# A minibinder for the DEAF1 SAND domain

The target was the SAND domain of human Deformed epidermal autoregulatory factor 1 homolog (DEAF1).

Target sequence: NWDPSVYDSELPVRCRNISGTLYKNRLGSGGRGRCIKQGENWYSPTEFEAMAGRASSKDWKRSIRYAGRPLQCLIQDGILN

Starting binder sequence: SVEERIEEQKKYLEKARRKLIAKGEKKLLREIVEAIKNGDRKKFTELLAKVFELGLEKLANELEYFFYEGRQLVTKYGVDLSFVVEGV

The predicted pose of the binder on its target:
């Protein structure tokens, strides 16, 4: 039921009105690593979330979305660590 | 059933119609429907940012879900989306 792009090495992601590209091979356990490219810069999931104005969020997995679904769904399905 | 799934997907668009018309954003509504019809991801993403700027975060998330999930279903079964912009 996932869009085929979900299996690409790079995923379009969004938090609120800010979009970026998540590079799966840069995402470490627990959200480690500056794996999200936005513009010319690289951000960890929590940094990307903060840039979108959700710095007080409890969980980047619920704030950052791929194709309208929280990243938590991809983690639960084994697509992301 | 397929019919129920289609009706659920159409509800996202009906909600978009109601909320955007209430905000006086008839042009934005038309542009969103056109981007959906064309599968224009780049244009859709630009338009979605405007929905967020209007303070309609839940709607923006629902429209994004529709674009990637519901659009495929309604396109597969030939559902005409003109109902969303009727009279707009």
């Amino acid at each position: 039921n996932w869009d085929p792009s979900v299996y690409d090495s790079e995923l379009p992601v969004r938090c609120r009105n800010i979009s970026g590209t998540l590079y799966k091979n840069r995402l470490g356990s627990g959200g480690r690593g500056r794996c999200i490219k936005q513009g010319e810069n690289w951000y960890s999931p929590t940094e990307f979330e903060a840039m979108a104005g959700r710095a007080s969020s409890k969980d980047w997995k619920r704030s950052i979305r791929y194709a309208g679904r929280p990243l938590q769904c991809l983690i639960q399905d084994g697509i992301l660590n | 059933s397929v019919e129920e799934r289609i009706e659920e997907q159409k509800k996202y668009l009906e909600k978009a119609r109601r909320k955007l018309i209430a905000k006086g954003e008839k042009k934005l509504l038309r542009e969103i429907v056109e981007a959906i019809k064309n599968g224009d991801r780049k244009k859709f993403t630009e338009l979605l940012a405007k929905v967020f700027e209007l303070g309609l975060e839940k709607l923006a998330n629902e429209l994004e879900y529709f674009f990637y999930e519901g659009r495929q279903l309604v396109t597969k079964y030939g559902v005409d989306l003109s109902f969303v912009v009727e009279g707009v």

All structures were computed, and every effect on binding was a prediction that no experiment had checked.

## Binder helices 3 and 4 and their surroundings

The first candidate combined the binder mutations F52Q and E64T. F52, on helix 3, had rested against target R14, R16 and N17, while E64, on helix 4, had formed a salt bridge with target R14 and touched A67 and G68. The pair was predicted to be harmful, leaving the starting design as the incumbent. The mutant could not be placed reliably on the target. Loss of the ring, the negative charge or both may have been responsible.

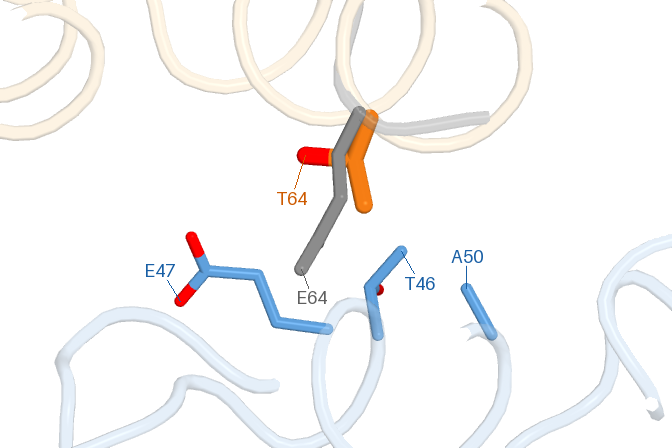
E64T near target T46, E47 and A50, with the old binder overlaid on the new pose (old side chain gray, new one orange, target residues blue). Dashes in these pictures mark polar contacts in a single prediction; the discussion ignores those that don't recur across predictions.

The next candidate paired L48Y with E64S. Binder L48, on helix 3, had only grazed target R14, the salt-bridge partner of binder E64. These mutations were also predicted to be harmful and were dropped. No dependable binding arrangement emerged. Serine could not replace the charge and tyrosine may have crowded the arginine, but their effects were inseparable.

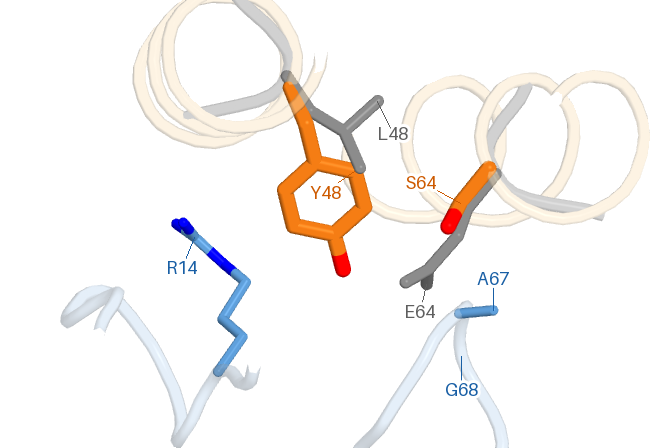
E64S and L48Y near target R14, A67 and G68, with the old binder overlaid on the new pose.

S1G and Y65R came next. Binder S1 had made no lasting target contact, and Y65, on helix 4, had brushed target A67, G68 and R69. Predicted to be slightly helpful, the pair entered the incumbent. Binder R65 lay against target R69 despite their like charges. Arginines can stack their flat ends, which may have offset the repulsion, although neither mutation could be credited alone.

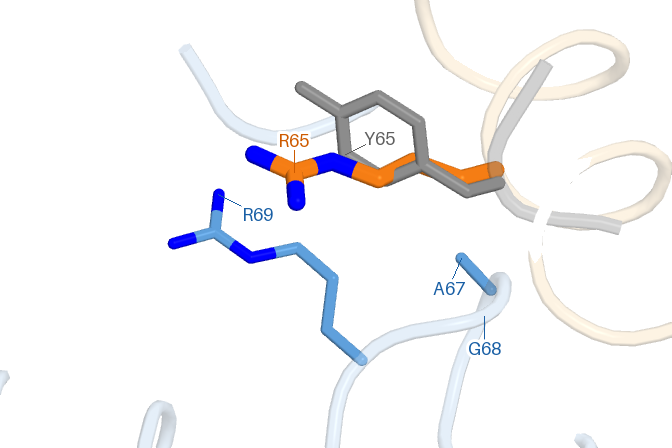
Y65R beside target A67, G68 and R69.

E64F replaced the binder glutamate that paired with target R14, touched A67 and G68, and now also hydrogen-bonded to the G68 backbone. It was predicted to be very harmful, and the incumbent stood. The model gave no trustworthy placement, plausibly because a phenyl ring offered neither the charge nor the hydrogen bonding of a carboxylate.

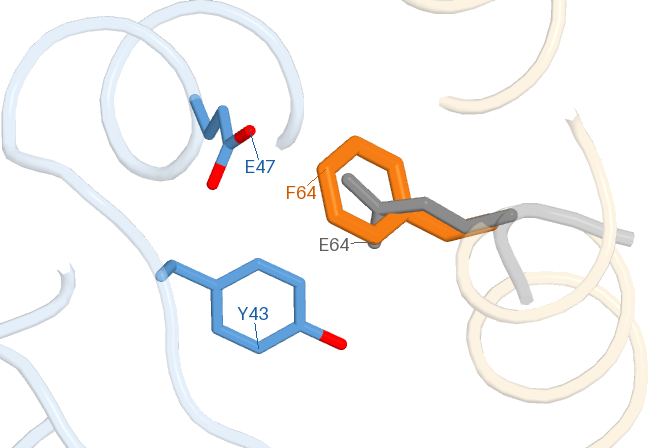
E64F near target Y43 and E47, with the old binder overlaid on the new pose.

F52Y added a hydroxyl to the binder ring lying against target R14, R16 and N17. This was predicted to be harmless, though without benefit, so F52 stayed. Tyrosine still touched target R16 and N17 and hydrogen-bonded to R16. Elsewhere, binder R65 gained a backbone hydrogen bond with target A67, while binder E57 and N61 lost their polar links to target R16 and R14, respectively. Such gains and losses may have cancelled.

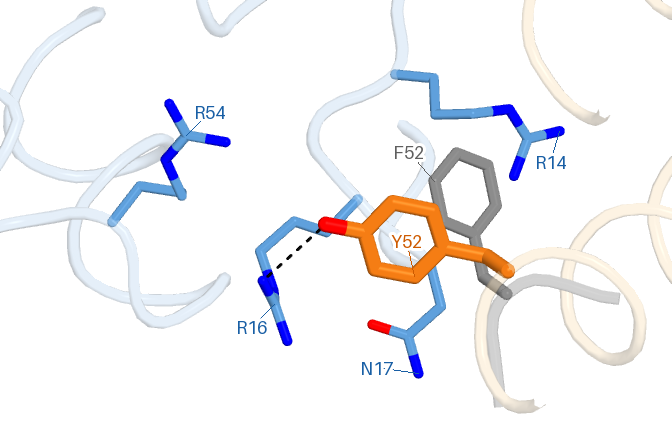
F52Y among target R14, R16, N17 and R54.

On binder helix 1, Y12L altered a residue with no persistent target contact. The prediction was neutral, and the candidate was set aside. Leucine did not engage the target either. Some contacts rearranged, and the salt bridge from binder E57 to target R16 again vanished, suggesting that it was dispensable.

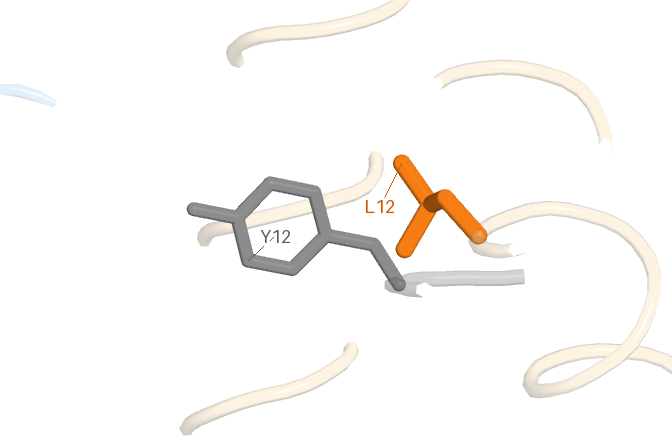
Y12L, with no target residue near enough to draw.

Another candidate joined E64F to R65T. Binder E64 had engaged target R14, A67 and G68, and binder R65 had leaned on target R69. The combination was predicted to be very harmful and was discarded. Its position on the target was uncertain. Since E64F alone had behaved similarly, replacing the glutamate was probably enough to explain the result.

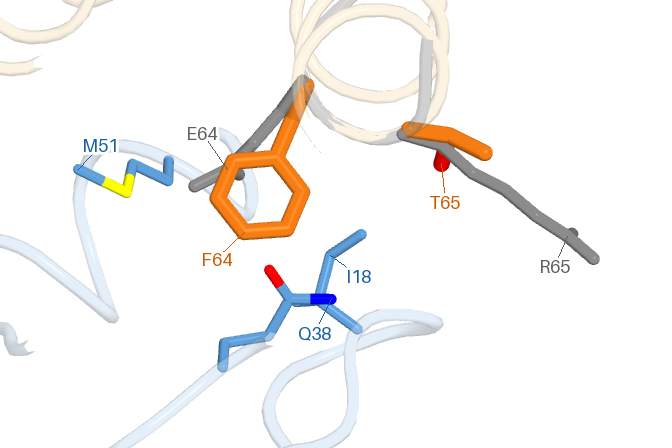
E64F and R65T near target I18, Q38 and M51, with the old binder overlaid on the new pose.

F52R exchanged the binder ring covering target R14, R16 and N17 for arginine. The model predicted a strongly harmful effect, and F52 was retained. No convincing complex formed, perhaps because the mutation both removed aromatic packing and brought positive charge to an already positive patch.

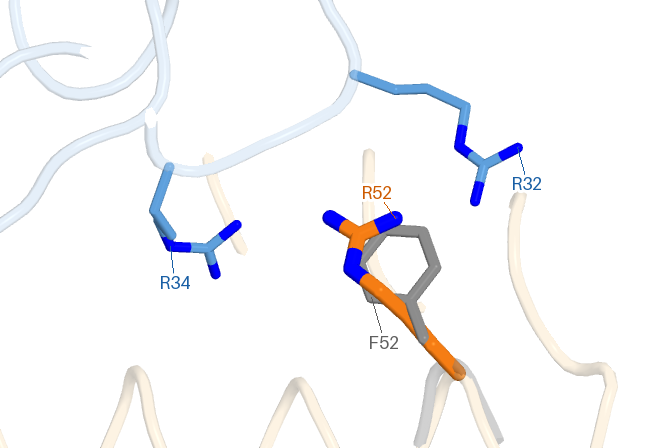
F52R near target R32 and R34, with the old binder overlaid on the new pose.

## Binder helices 1 and 4

V2E, on helix 1, and F66N, on helix 4, changed binder residues that had no stable contact with the target. Together they were predicted to be very helpful, and this candidate became the incumbent. Neither new side chain engaged the target, but the binder shifted. Its R41 now lay against target P12, Y66 and A67, while its F52 left target R14, its Y68 left target A67, and its E57 lost the salt bridge to target R16. The new seating may have produced the gain, though the contacts did not reveal which mutation caused it or how.

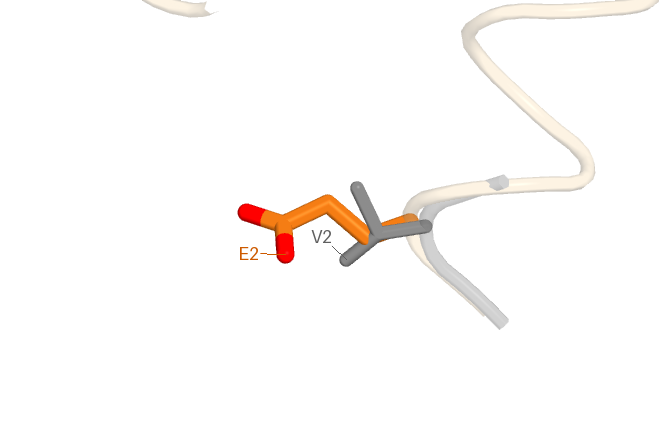
V2E, with the old binder overlaid on the new pose and no target residue near enough to draw.

R65W replaced the binder arginine that lay along target G68 and R69, close to the latter's positive charge. The swap was predicted to be harmless but no improvement, and it was not kept. Tryptophan covered the same residues, which suggested that packing there mattered more than charge.

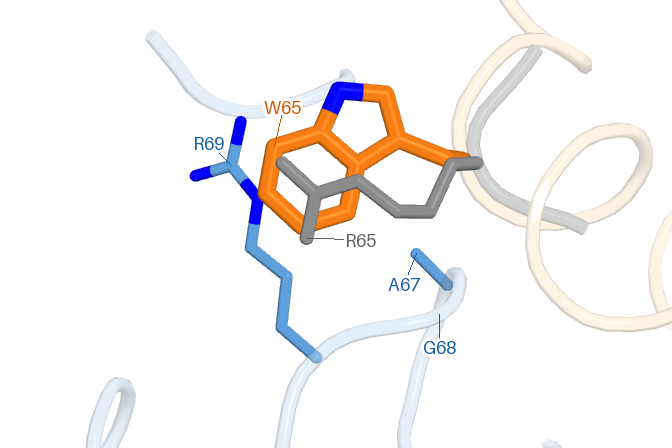
Binder R65W beside target A67, G68 and R69.

With N61D, a binder amide that had hydrogen-bonded to target R14 became a carboxylate. The mutation was predicted to be helpful and was carried forward. D61 formed salt bridges with target R14 and target R65. A negative charge probably suited these arginines, and it came with almost no change in side-chain shape.

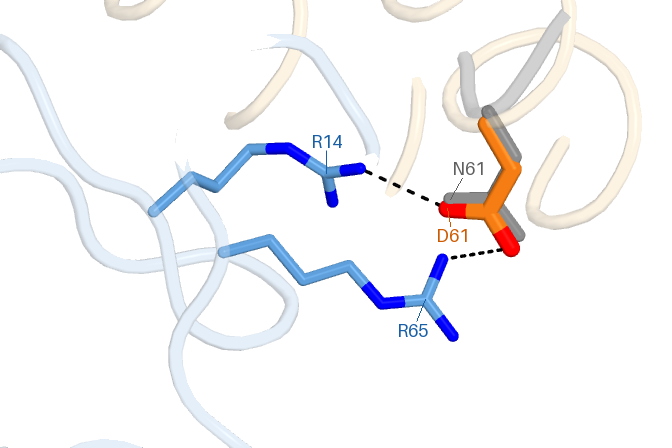
N61D with target R14 and R65.

K58E reversed a charge on binder helix 4, where the lysine had lacked any sustained target contact. Its predicted effect was neutral, so the incumbent remained. Glutamate found no partner either, and binder A49 and R65 slipped from target R14 and G68, respectively. Simply making the binder more negative apparently offered little.

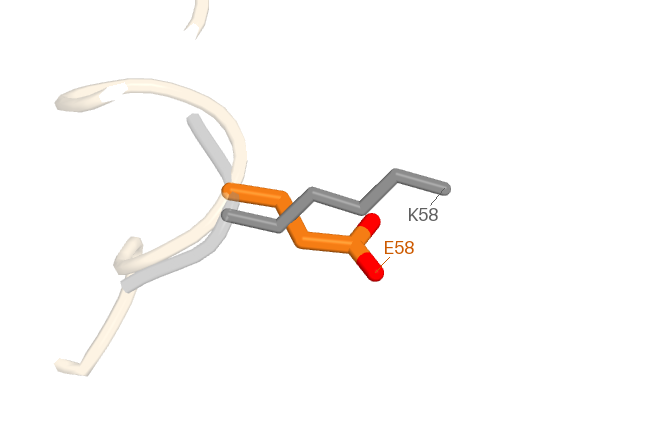
K58E, with no target residue near enough to draw.

## Helix 3 opposite target R14

A49Q lengthened a small binder side chain that had sat against target R14 and N17. It was predicted to be very harmful, and alanine stayed. Glutamine reached target S19 and hydrogen-bonded to its side chain and backbone, but binder D61 lost its salt bridge to target R65 and binder E53 lost contact with target N17. The extra bulk likely disturbed a close fit, at a cost the new hydrogen bonds could not repay.

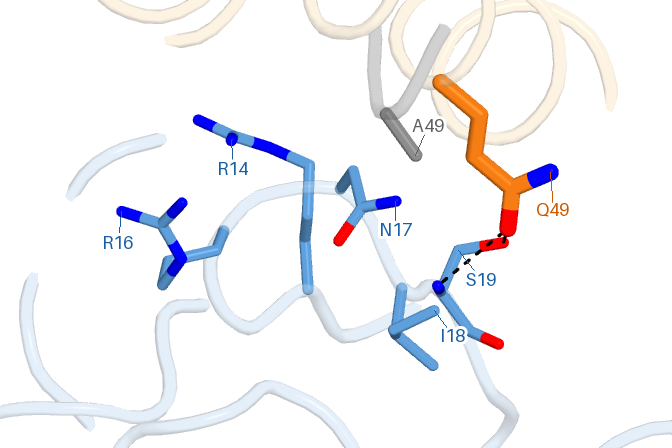
A49Q beside target R14, R16, N17, I18 and S19.

L48G removed the binder side chain that had skimmed target R14. This candidate, predicted to be very helpful, took over as the incumbent. Glycine itself hardly touched R14, but helix 4 gained contacts: binder D61 met target G68, binder E64 hydrogen-bonded to the G68 backbone, and the backbones of binder R65 and target A67 bonded to each other. Although glycine usually destabilizes a helix, the room it made may have let the binder settle closer.

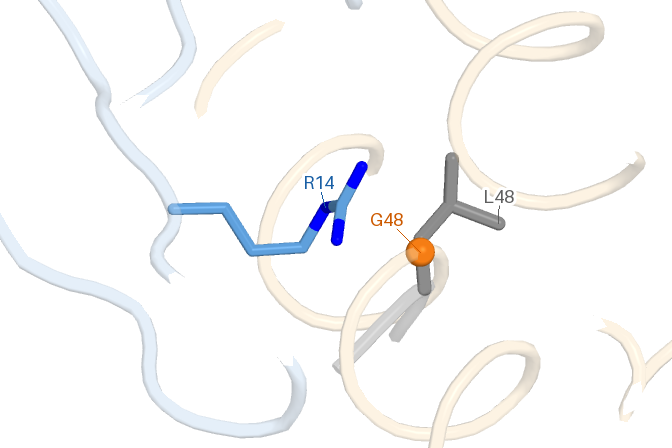
L48G opposite target R14.

G48V then put a branched side chain where the binder's glycine had scarcely reached target R14. The mutation was predicted to be harmful, and G48 was kept. Valine pressed on R14, and binder K42 reached target P12, but binder T45 lost target V13 and R14, and binder D61 lost target G68. Valine seemed to act as a wedge, making its own contact at the expense of others.

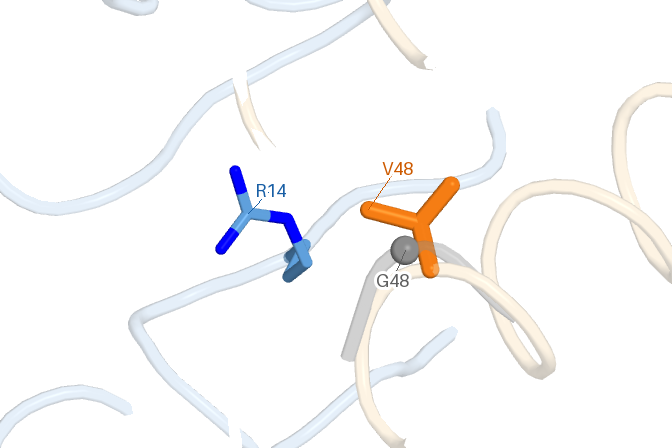
G48V opposite target R14.

## Contacts with the target's loops

D61L replaced the binder aspartate that bridged target R14 and R65 and touched G68. It was predicted to be harmless, with no gain to displace the incumbent. Leucine lay against target R65 and G68. Binder K42 and A49 picked up target P12 and I18, respectively, while binder R41 and E64 gave up some contacts. Nonpolar packing may have compensated for the salt bridges, which appeared inessential in this setting.

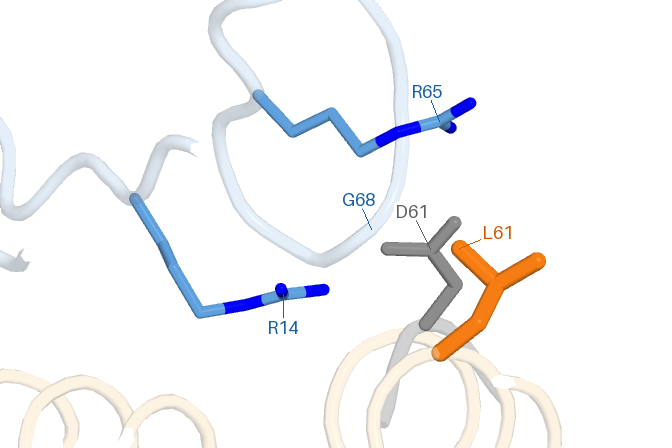
D61L with target R14, R65 and G68.

E46L and Y68M were tried together. Binder E46 had lightly touched target S19, and binder Y68 had rested on target D3 and P4. The pair was neutral in the prediction and was not adopted. L46 remained marginal, while M68 lay against target W2 and D3, suggesting that these edge positions tolerated different side chains.

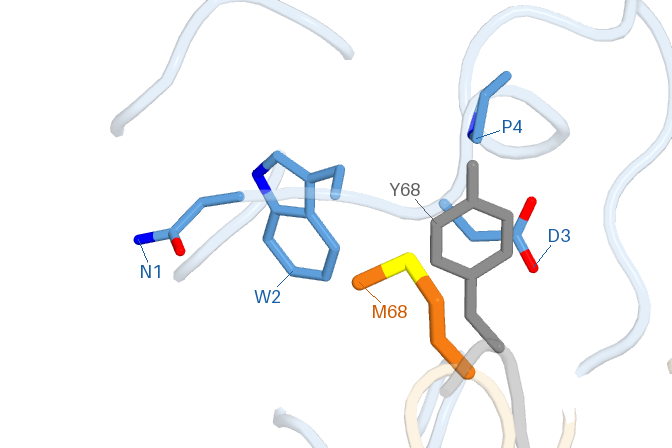
Y68M near target N1, W2, D3 and P4.

F52E introduced an acid where the binder's ring had covered target R16 and N17. This mutation was predicted to be harmful, and the incumbent held. Glutamate kept those contacts and added a salt bridge to target R14, yet binder R41 lost its packing against target A67, as did binder E64 against target G68. A broad ring probably supported the overall fit better than another charge pair.

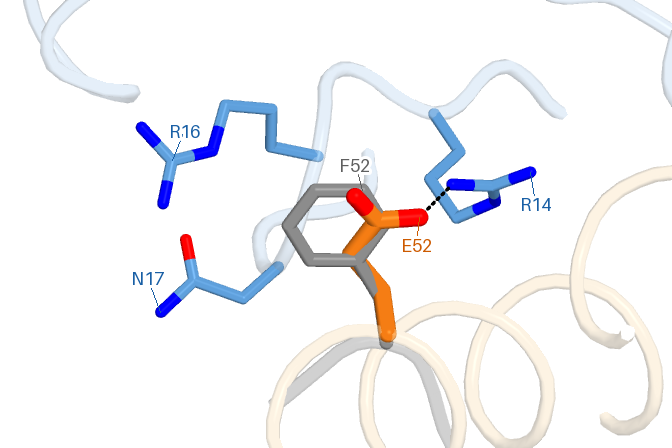
F52E beside target R14, R16 and N17.

## The whole interface

The best design carried S1G, V2E, L48G, N61D, Y65R and F66N. It was predicted to bind far better than the starting design, through a confidently modeled interface.

Final binder sequence: GEEERIEEQKKYLEKARRKLIAKGEKKLLREIVEAIKNGDRKKFTELGAKVFELGLEKLADELERNFYEGRQLVTKYGVDLSFVVEGV

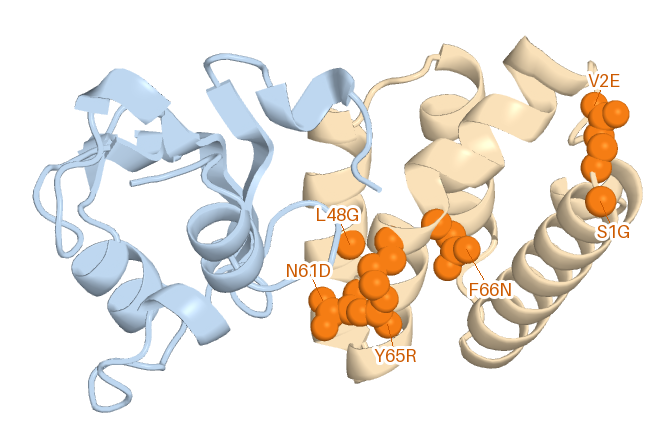
The final complex, with the target pale blue, the binder pale orange and the side chains that differ from the start as orange spheres.

On binder helix 4, the predictions favored glutamate at 64, pairing with target R14 and hydrogen-bonding to the target G68 backbone. Every candidate lacking it fared worse, although only phenylalanine was tried alone. At binder 61, aspartate improved on asparagine, but leucine later served about as well. Binder 65 accepted arginine or tryptophan against target G68 and R69, and binder 68 appeared to accept tyrosine or methionine near target D3.

On binder helix 3, the predictions favored small residues facing target R14, with glycine at 48 and alanine at 49, followed by phenylalanine or tyrosine at 52 against target R16 and N17. Binder R41 formed a salt bridge with target D3 and touched P12, Y66 and A67, while binder T45 lay along target P12 to R14, though neither position was varied. Away from the contacts, binder E2 and N66 were favored as a pair.

The predictions argued against added bulk at binder 48 or 49, either charge at 52, and loss of the acid at 64. A new hydrogen bond or salt bridge was a poor guide to predicted affinity when it cost contacts elsewhere.